The target is a SnoaL-like domain-containing protein from Actinomycetes: MDFTAAVNLHLTTIGKRDLDGYLSTVHDEVSLIMPNGKLLSGREEVAAFHRGWFDDPDWSWELDLQRSTTAGDTGVAIFAVDYHDLDGNGQPYELSYLLTLVFVRNGDTWLLLHDQNTPR

The starting binder is a nanobody: QVQLVESGGGLVQAGGSLRLSCAASGSRFSGYNFGWYRQAPGKQRELVAAIDVVDDTDYGDFVKGRFTISRGNAKNTVYLQMNSLSVEDTAVYYCAAGRFFRPIGVFDYWGQGTQVTVSS

The two are predicted to dock like this:
């Protein structure tokens, strides 16, 4: 599986809210920084967050690829994200951020090593 | 609609213990940060404890290991175990909730509060 296919698989699992599929694309040593600056370290914390997020049917997002590149066994994809959700009162709100995904080659596939969310 | 209902308050002797509960109703809450705040008459509201979407915790300096925040299995309930209570802990205790993307320590939803009174 090439880098582009691995990125697409990873994003498809999120769109389907498929936690097991999502985790199959994630490296054991993954880190994730949330838009508020919270660092999640390791597969357990990343799984705990996505379990909650995938249980919520109200959000959606649009992704626009800004950059995709590989250097050796490292790949980086950057998306502009328009995120849509409901607040606790059921009112719609939106967030805009950059999603940076860093993958490393692992045998015949690529696994997510870092997920960075940068508000814009 | 998010609604937060506190319970477990009451009168307790100094040195005693209480367990406060906060039930969140409405949408699924696994994607929310929670906090306990307190306010005594004529004083500013102050953070007692916070728990984030991956169960990392933070405490106000005055807690000094006496209180423990935790989240229930269903993710829509939080608890505050309060041990070694003193008269200075007399206050109204409020549950608060905020979506995972909110700045750390920022909460949008608040309960009505439960009174804790510690007698000497």
């Amino acid at each position: 599986m090439d880098f582009t296919a691995a990125v697409n698989l990873h994003l498809t699992t999120i769109g389907k809210r498929d936690l097991d599929g999502y985790l199959s694309t994630v490296h054991d040593e993954v880190s994730l920084i949330m838009p508020n600056g919270k660092l999640l370290s390791g597969r357990e914390e990343v799984a705990a967050f996505h379990r909650g997020w995938f249980d919520d049917p109200d959000w959606s997002w649009e992704l626009d690829l800004q950059r995709s590149t590989t250097a050796g066994d490292t790949g980086v994809a950057i998306f502009a994200v328009d995120y849509h959700d409901l607040d606790g009162n059921g009112q719609p709100y939106e967030l805009s951020y950059l999603l940076t995904l860093v993958f490393v080659r692992n045998g015949d596939t690529w696994l997510l090593l870092h997920d960075q969310n940068t508000p814009r | 609609q998010v609604q937060l209902v506190e319970s477990g308050g009451g009168l307790v002797q100094a040195g005693g213990s209480l367990r406060l509960s906060c039930a969140a109703s409405g949408s699924r809450f696994s994607g929310y940060n929670f906090g306990w705040y307190r306010q005594a008459p004529g004083k500013q509201r102050e953070l007692v404890a916070a728990i984030d979407v991956v169960d990392d915790t933070d405490y106000g300096d005055f807690v000094k290991g006496r209180f423990t925040i935790s989240r229930g299995n269903a993710k829509n309930t939080v608890y505050l175990q309060m041990n070694s209570l003193s008269v200075e802990d007399t206050a109204v205790y409020y549950c608060a909730a905020g979506r995972f993307f909110r700045p750390i320590g920022v909460f949008d939803y608040w309960g009505q509060g439960t009174q804790v009174t510690v007698s000497s």

Residues are numbered sequentially along each chain, without an antibody numbering scheme. The target's site has a hydrophobic patch that includes M34, P35, F49, W53 and Y83. Around it lie the target's acidic D55, D56 and D85, its basic K38, and loop backbone at N36 and G88.

Each candidate makes one substitution in the reference, the best design so far. All structures and rankings are computer predictions, and none is a measurement.

## F100W in CDR3

What happens when the binder's F100 grows into tryptophan? F100W ranks far higher and becomes the reference. Both residues touch target M34 and F49 and hydrogen-bond to N36 through their backbone, but tryptophan trades W53 for P35 and Y83. Its larger ring probably fills the hydrophobic patch more completely.

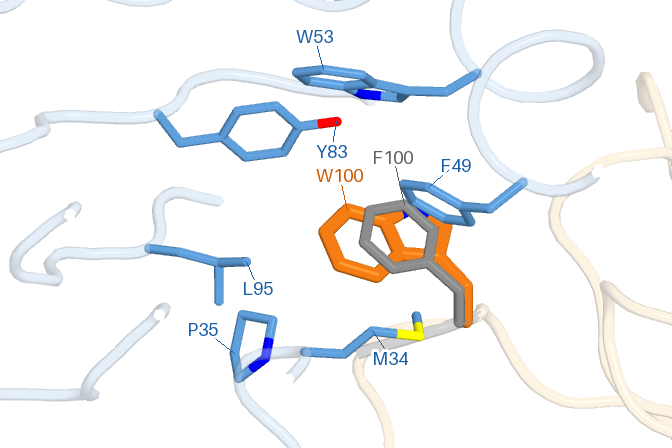
F100W near target M34, P35, F49 and Y83, with the old side chain gray, the new one orange and target residues blue. Each close-up shows one of several predicted models, with close polar atoms joined by dashes; the description keeps to bonds found in a majority of the models.

## R28Y in CDR1

Can tyrosine stand in for the binder's R28? R28Y ranks far lower. Arginine forms a salt bridge with target D55, hydrogen-bonds to its backbone and touches P57. Tyrosine only rests against target D56 and P57, which suggests that this acidic edge prefers a positive charge.

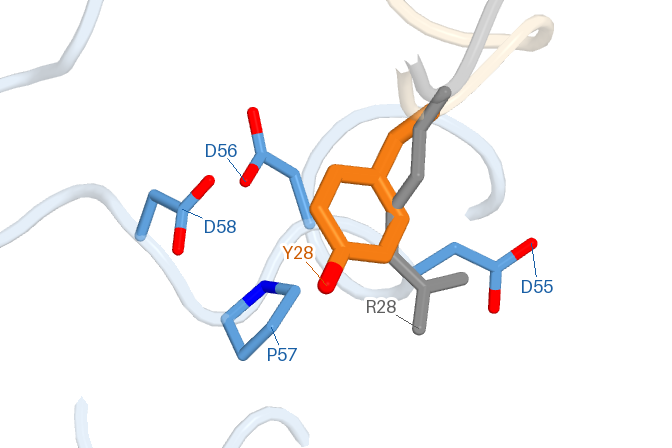
R28Y beside target D55, D56 and P57.

## W100N in CDR3

How does a small polar residue fare at binder position 100? With W100N, the design ranks far lower. Its pose is too uncertain to read contacts from, though losing tryptophan's broad nonpolar surface is a plausible cause.

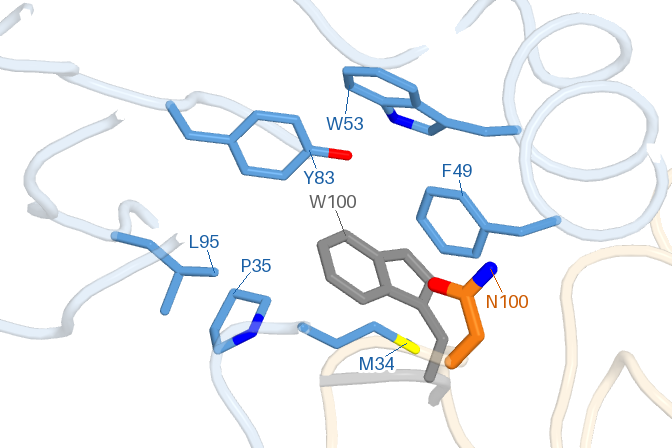
W100N with target M34, F49 and Y83.

## R99P in CDR3

What if proline replaces the binder's R99? R99P ranks lower. Arginine makes salt bridges to target D56 and D85 and a hydrogen bond to Y93, whereas proline finds no lasting contact. The binder's V2 also shifts its backbone hydrogen bond from target G88 to N89.

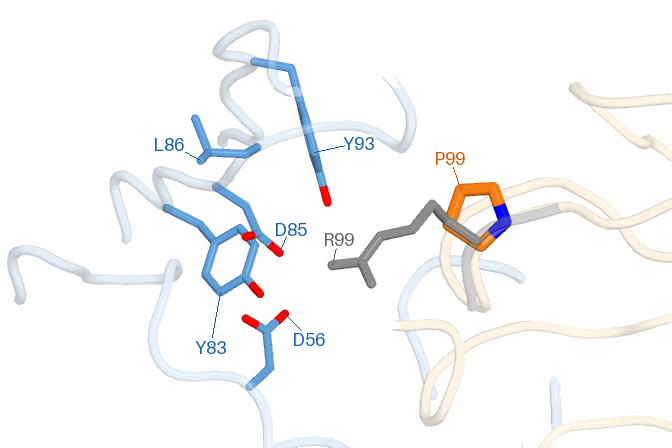
R99P near target D56, D85 and Y93.

## Y109F in CDR3

Does the hydroxyl on the binder's Y109 matter? Removing it with Y109F gives a lower rank. The ring still lies against target G88 and now touches N89, but the hydrogen bond to the G88 backbone is gone, which may be the cost in this reference.

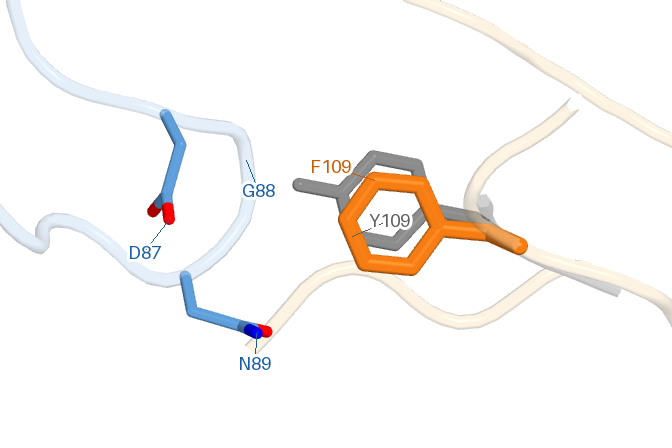
Y109F beside target G88 and N89.

## R99N in CDR3

Could a neutral polar side chain serve at binder position 99? R99N ranks below the reference. Shorter than arginine and uncharged, asparagine loses both salt bridges and only grazes target Y93.

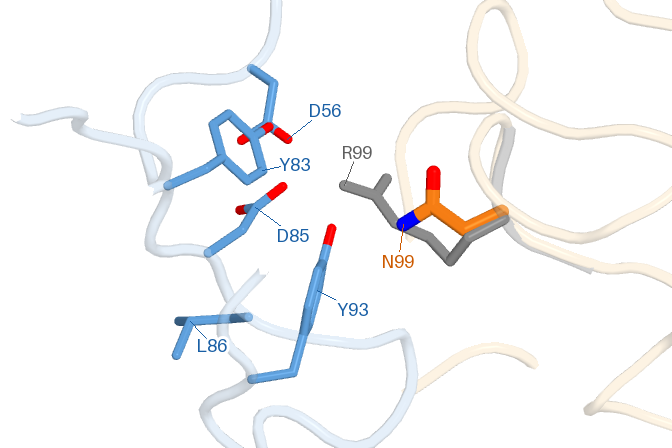
R99N with target D56, D85 and Y93.

## R102H in CDR3

What does histidine do in place of the binder's R102? R102H ranks far lower. Either residue hydrogen-bonds to target N36 through its backbone. The binder's V2 loses its backbone bond to target G88, but the contacts do not clearly explain so large a drop.

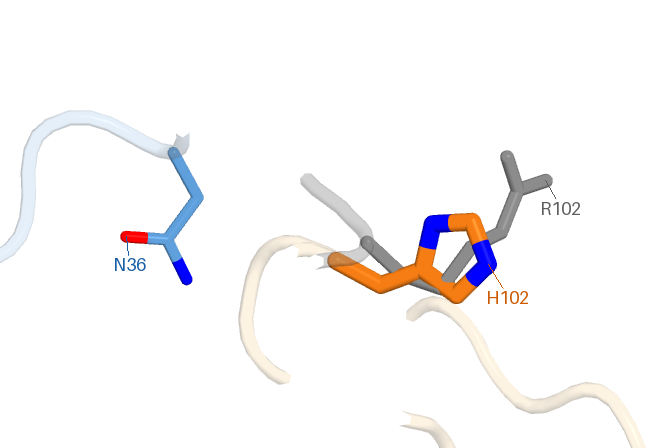
R102H next to target N36.

## R28F in CDR1

Would a purely nonpolar ring suit binder position 28? The R28F candidate ranks far lower. Phenylalanine settles against target F49, G52 and W53, giving up arginine's bonds to D55. As with tyrosine, new packing seems a poor exchange for the charge.

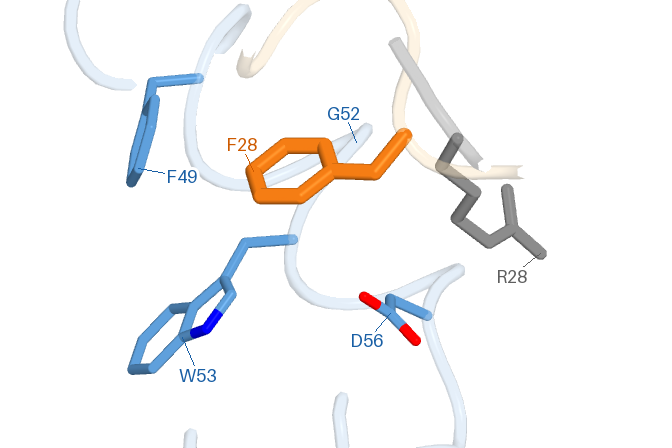
R28F near target F49, G52 and W53, with the old binder laid onto the new pose.

## R99S in CDR3

How does serine compare with the binder's R99? R99S ranks lower. Serine just brushes target Y93 and bridges to neither D56 nor D85. The binder's R28 picks up a salt bridge with target D58, apparently too little to compensate.

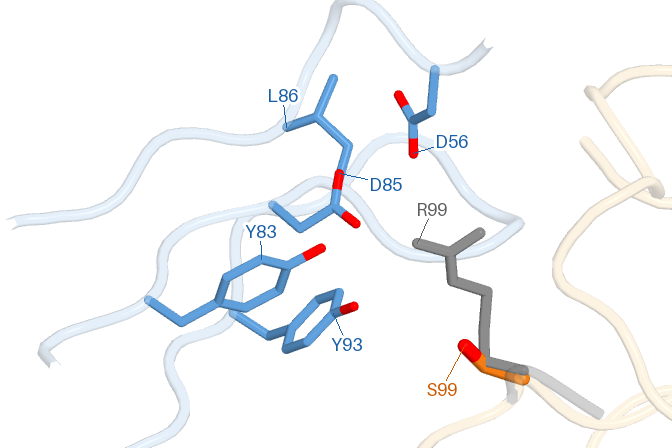
R99S beside target D56, D85 and Y93.

## R102Y in CDR3

What about tyrosine at binder position 102? R102Y ranks far lower, although the backbone bond to target N36 survives. Among several rearrangements, binder R99 loses its bridge to target D56, and binder V2 loses its backbone bond to target G88, as it does with histidine. Arginine may support the interface indirectly.

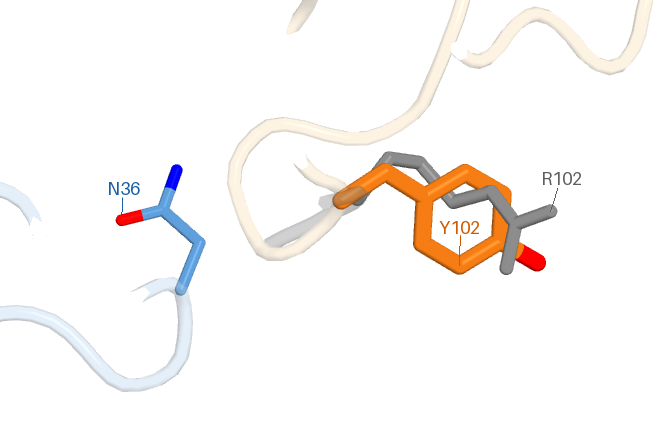
R102Y next to target N36.

## R99A in CDR3

What if the binder's R99 is trimmed to a methyl group? R99A ranks lower. Alanine holds no steady contact with the target. Four different replacements now trail this reference, pointing to arginine's lost polar contacts as the shared cause.

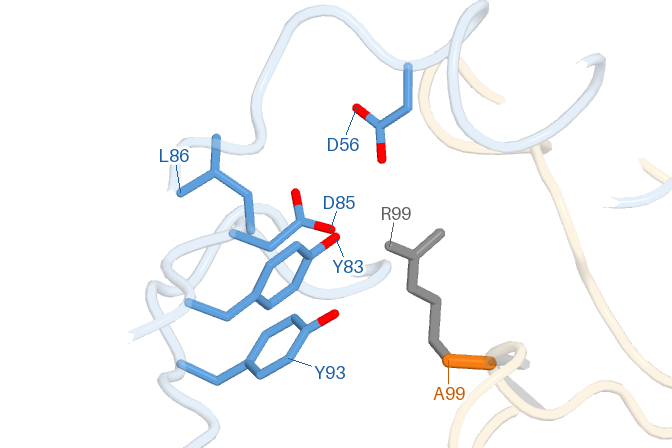
R99A near target D56, D85 and Y93.

## V53P in CDR2

Can proline take the place of the binder's V53? V53P ranks far lower. Valine only skims target F49, yet with proline that contact disappears, the pose shifts, and the binder's Q1 and V2 lose their contacts with target N89 and G88. Proline's constrained backbone may reshape CDR2.

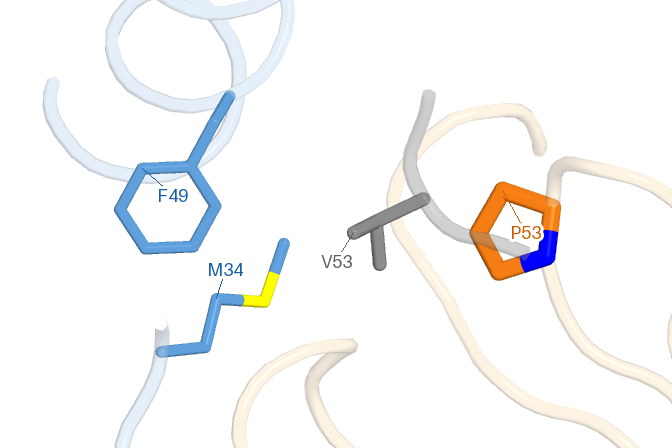
V53P with target M34 and F49.

## G31L in CDR1

What comes of giving the binder's G31 a side chain? G31L ranks higher and joins F100W in the reference. Glycine has no stable contact, while leucine reaches target F49, G52, W53 and D56. It likely extends the buried hydrophobic surface into previously unused space.

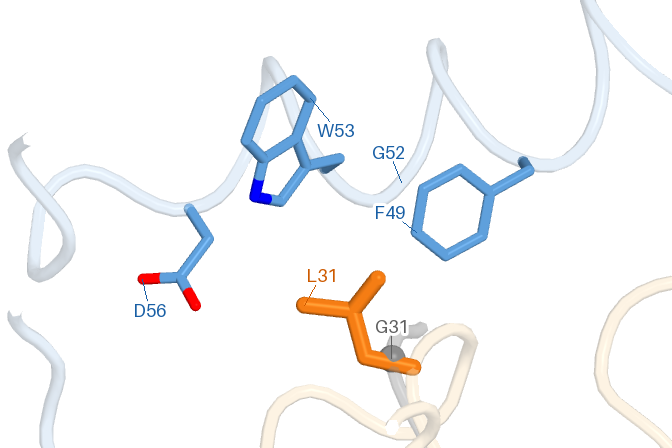
G31L beside target F49, G52, W53 and D56.

## R28K in CDR1

Can lysine supply the charge at binder position 28? R28K ranks about level with the reference and is not kept. Here arginine merely touches target D56, whereas lysine bridges to D56, D58 and D85 and hydrogen-bonds to the L86 backbone. Meanwhile binder R99 loses both salt bridges and its hydrogen bond, so the gains and losses may cancel.

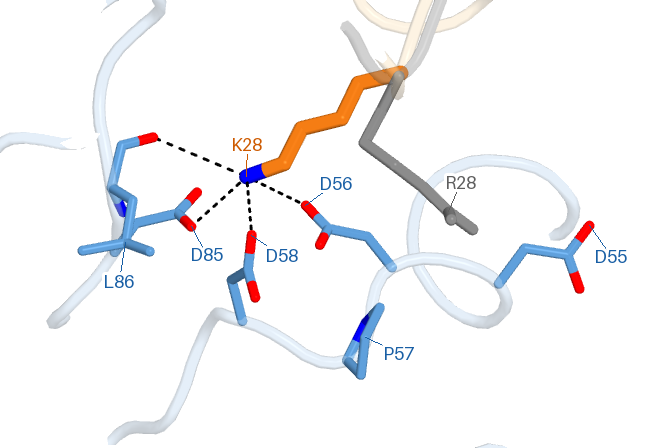
R28K among target D56, D58, D85 and L86.

## R99G in CDR3

What if binder position 99 has no side chain at all? R99G ranks about the same, and arginine stays. Glycine gives up the bonds to target D56, D85 and Y93, so the contacts do not explain the tie. The binder's new L31 may make those bonds less important, or glycine's flexibility may offset their loss.

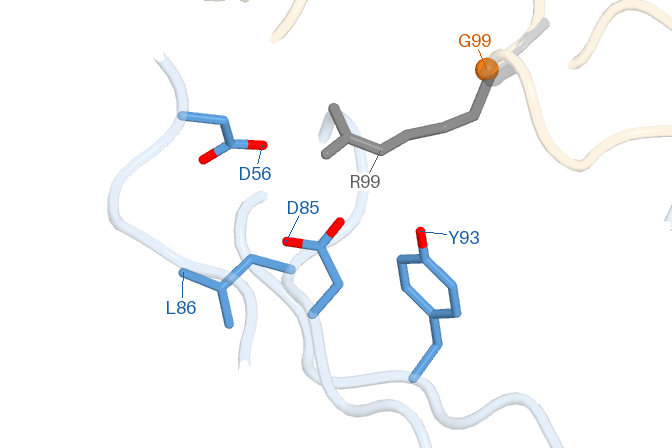
R99G near target D56, D85 and Y93.

## F101H in CDR3

Does a polar ring suit the position of the binder's F101? F101H ranks higher and is carried forward. Histidine preserves the packing against target Y93 and L95 and adds a hydrogen bond to Y93. Binder R99 also gains packing against target Y93 and a bond to the L86 backbone, so the benefit may be shared.

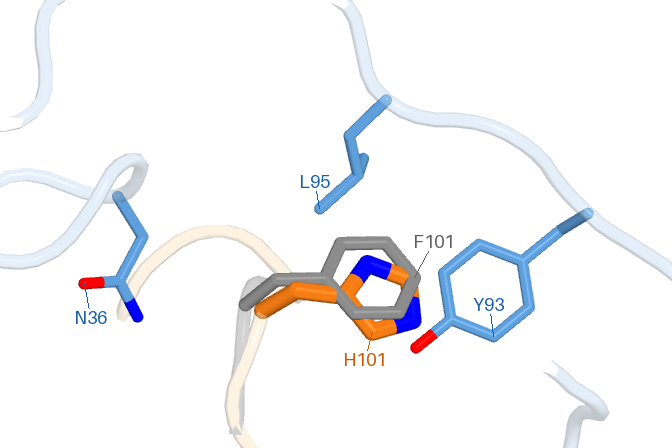
F101H beside target Y93 and L95.

## D56E in CDR2

What changes when the binder's D56 is lengthened by one carbon? D56E leaves the rank essentially unchanged and is not adopted. Both acids form a salt bridge with target K38, and both sit near the like charge of target E45.

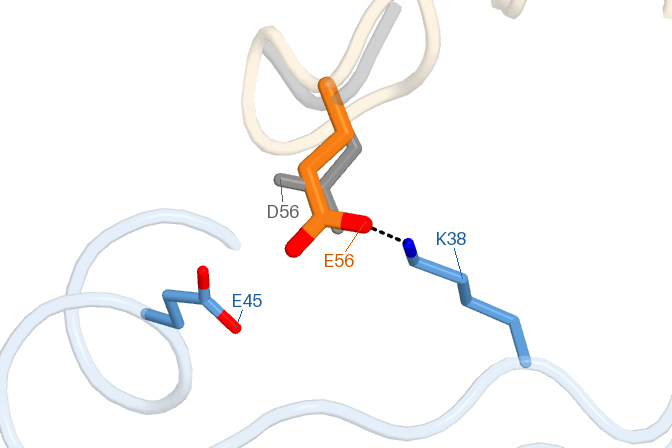
D56E with target K38 and E45.

## Y109F in a new background

How does the binder respond to Y109F with L31 and H101 in place? This time it ranks about level, and tyrosine remains. Phenylalanine again loses the hydrogen bond to target G88 while touching G88 and N89. The value of that bond seems to depend on the rest of the interface.

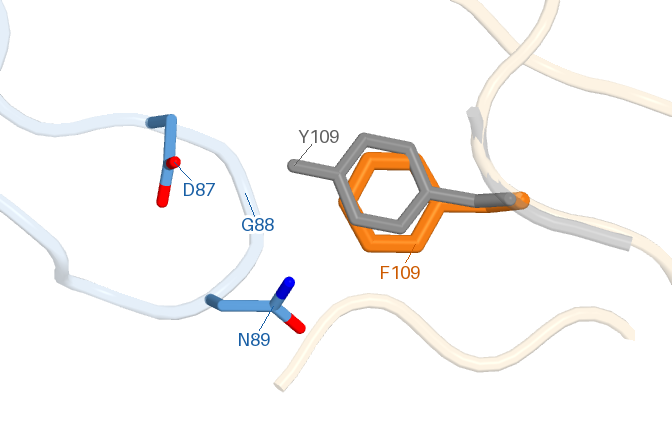
Y109F near target D87, G88 and N89.

## What this target wants

The best design combines F100W, G31L and F101H, ranks far higher than the start, and has a confidently predicted interface: QVQLVESGGGLVQAGGSLRLSCAASGSRFSLYNFGWYRQAPGKQRELVAAIDVVDDTDYGDFVKGRFTISRGNAKNTVYLQMNSLSVEDTAVYYCAAGRWHRPIGVFDYWGQGTQVTVSS

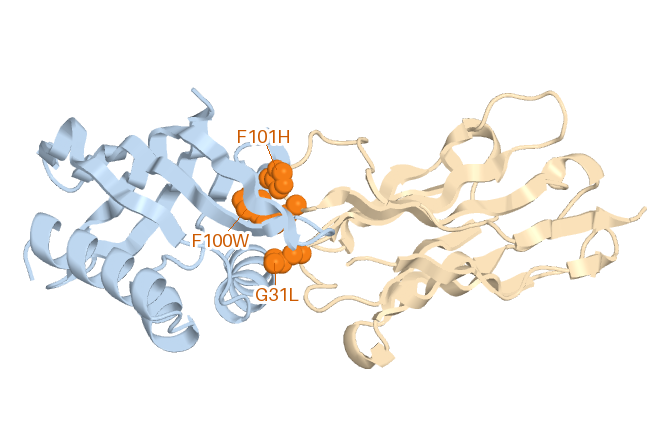
The final complex, with the target pale blue, the binder pale orange and the substituted side chains as orange spheres.

The predictions favor bulky nonpolar side chains over the target's hydrophobic patch, with tryptophan at binder position 100 and leucine at 31. At binder position 101 they favor histidine, a ring that both packs against target Y93 and hydrogen-bonds to it.

Around that core, they favor complementary charges: arginine or lysine at binder position 28 for the target's acidic edge, with either acid accepted at binder position 56, opposite target K38. The binder's R99 and Y109 are sensible to retain, although glycine and phenylalanine, respectively, match them in later references.

The binder changes predicted to cost most are aromatic rings at 28, asparagine at 100, proline at 53, and histidine or tyrosine in place of R102. V53 and R102 deserve particular care, since their modest direct contacts understate how much the ranking can suffer when they change.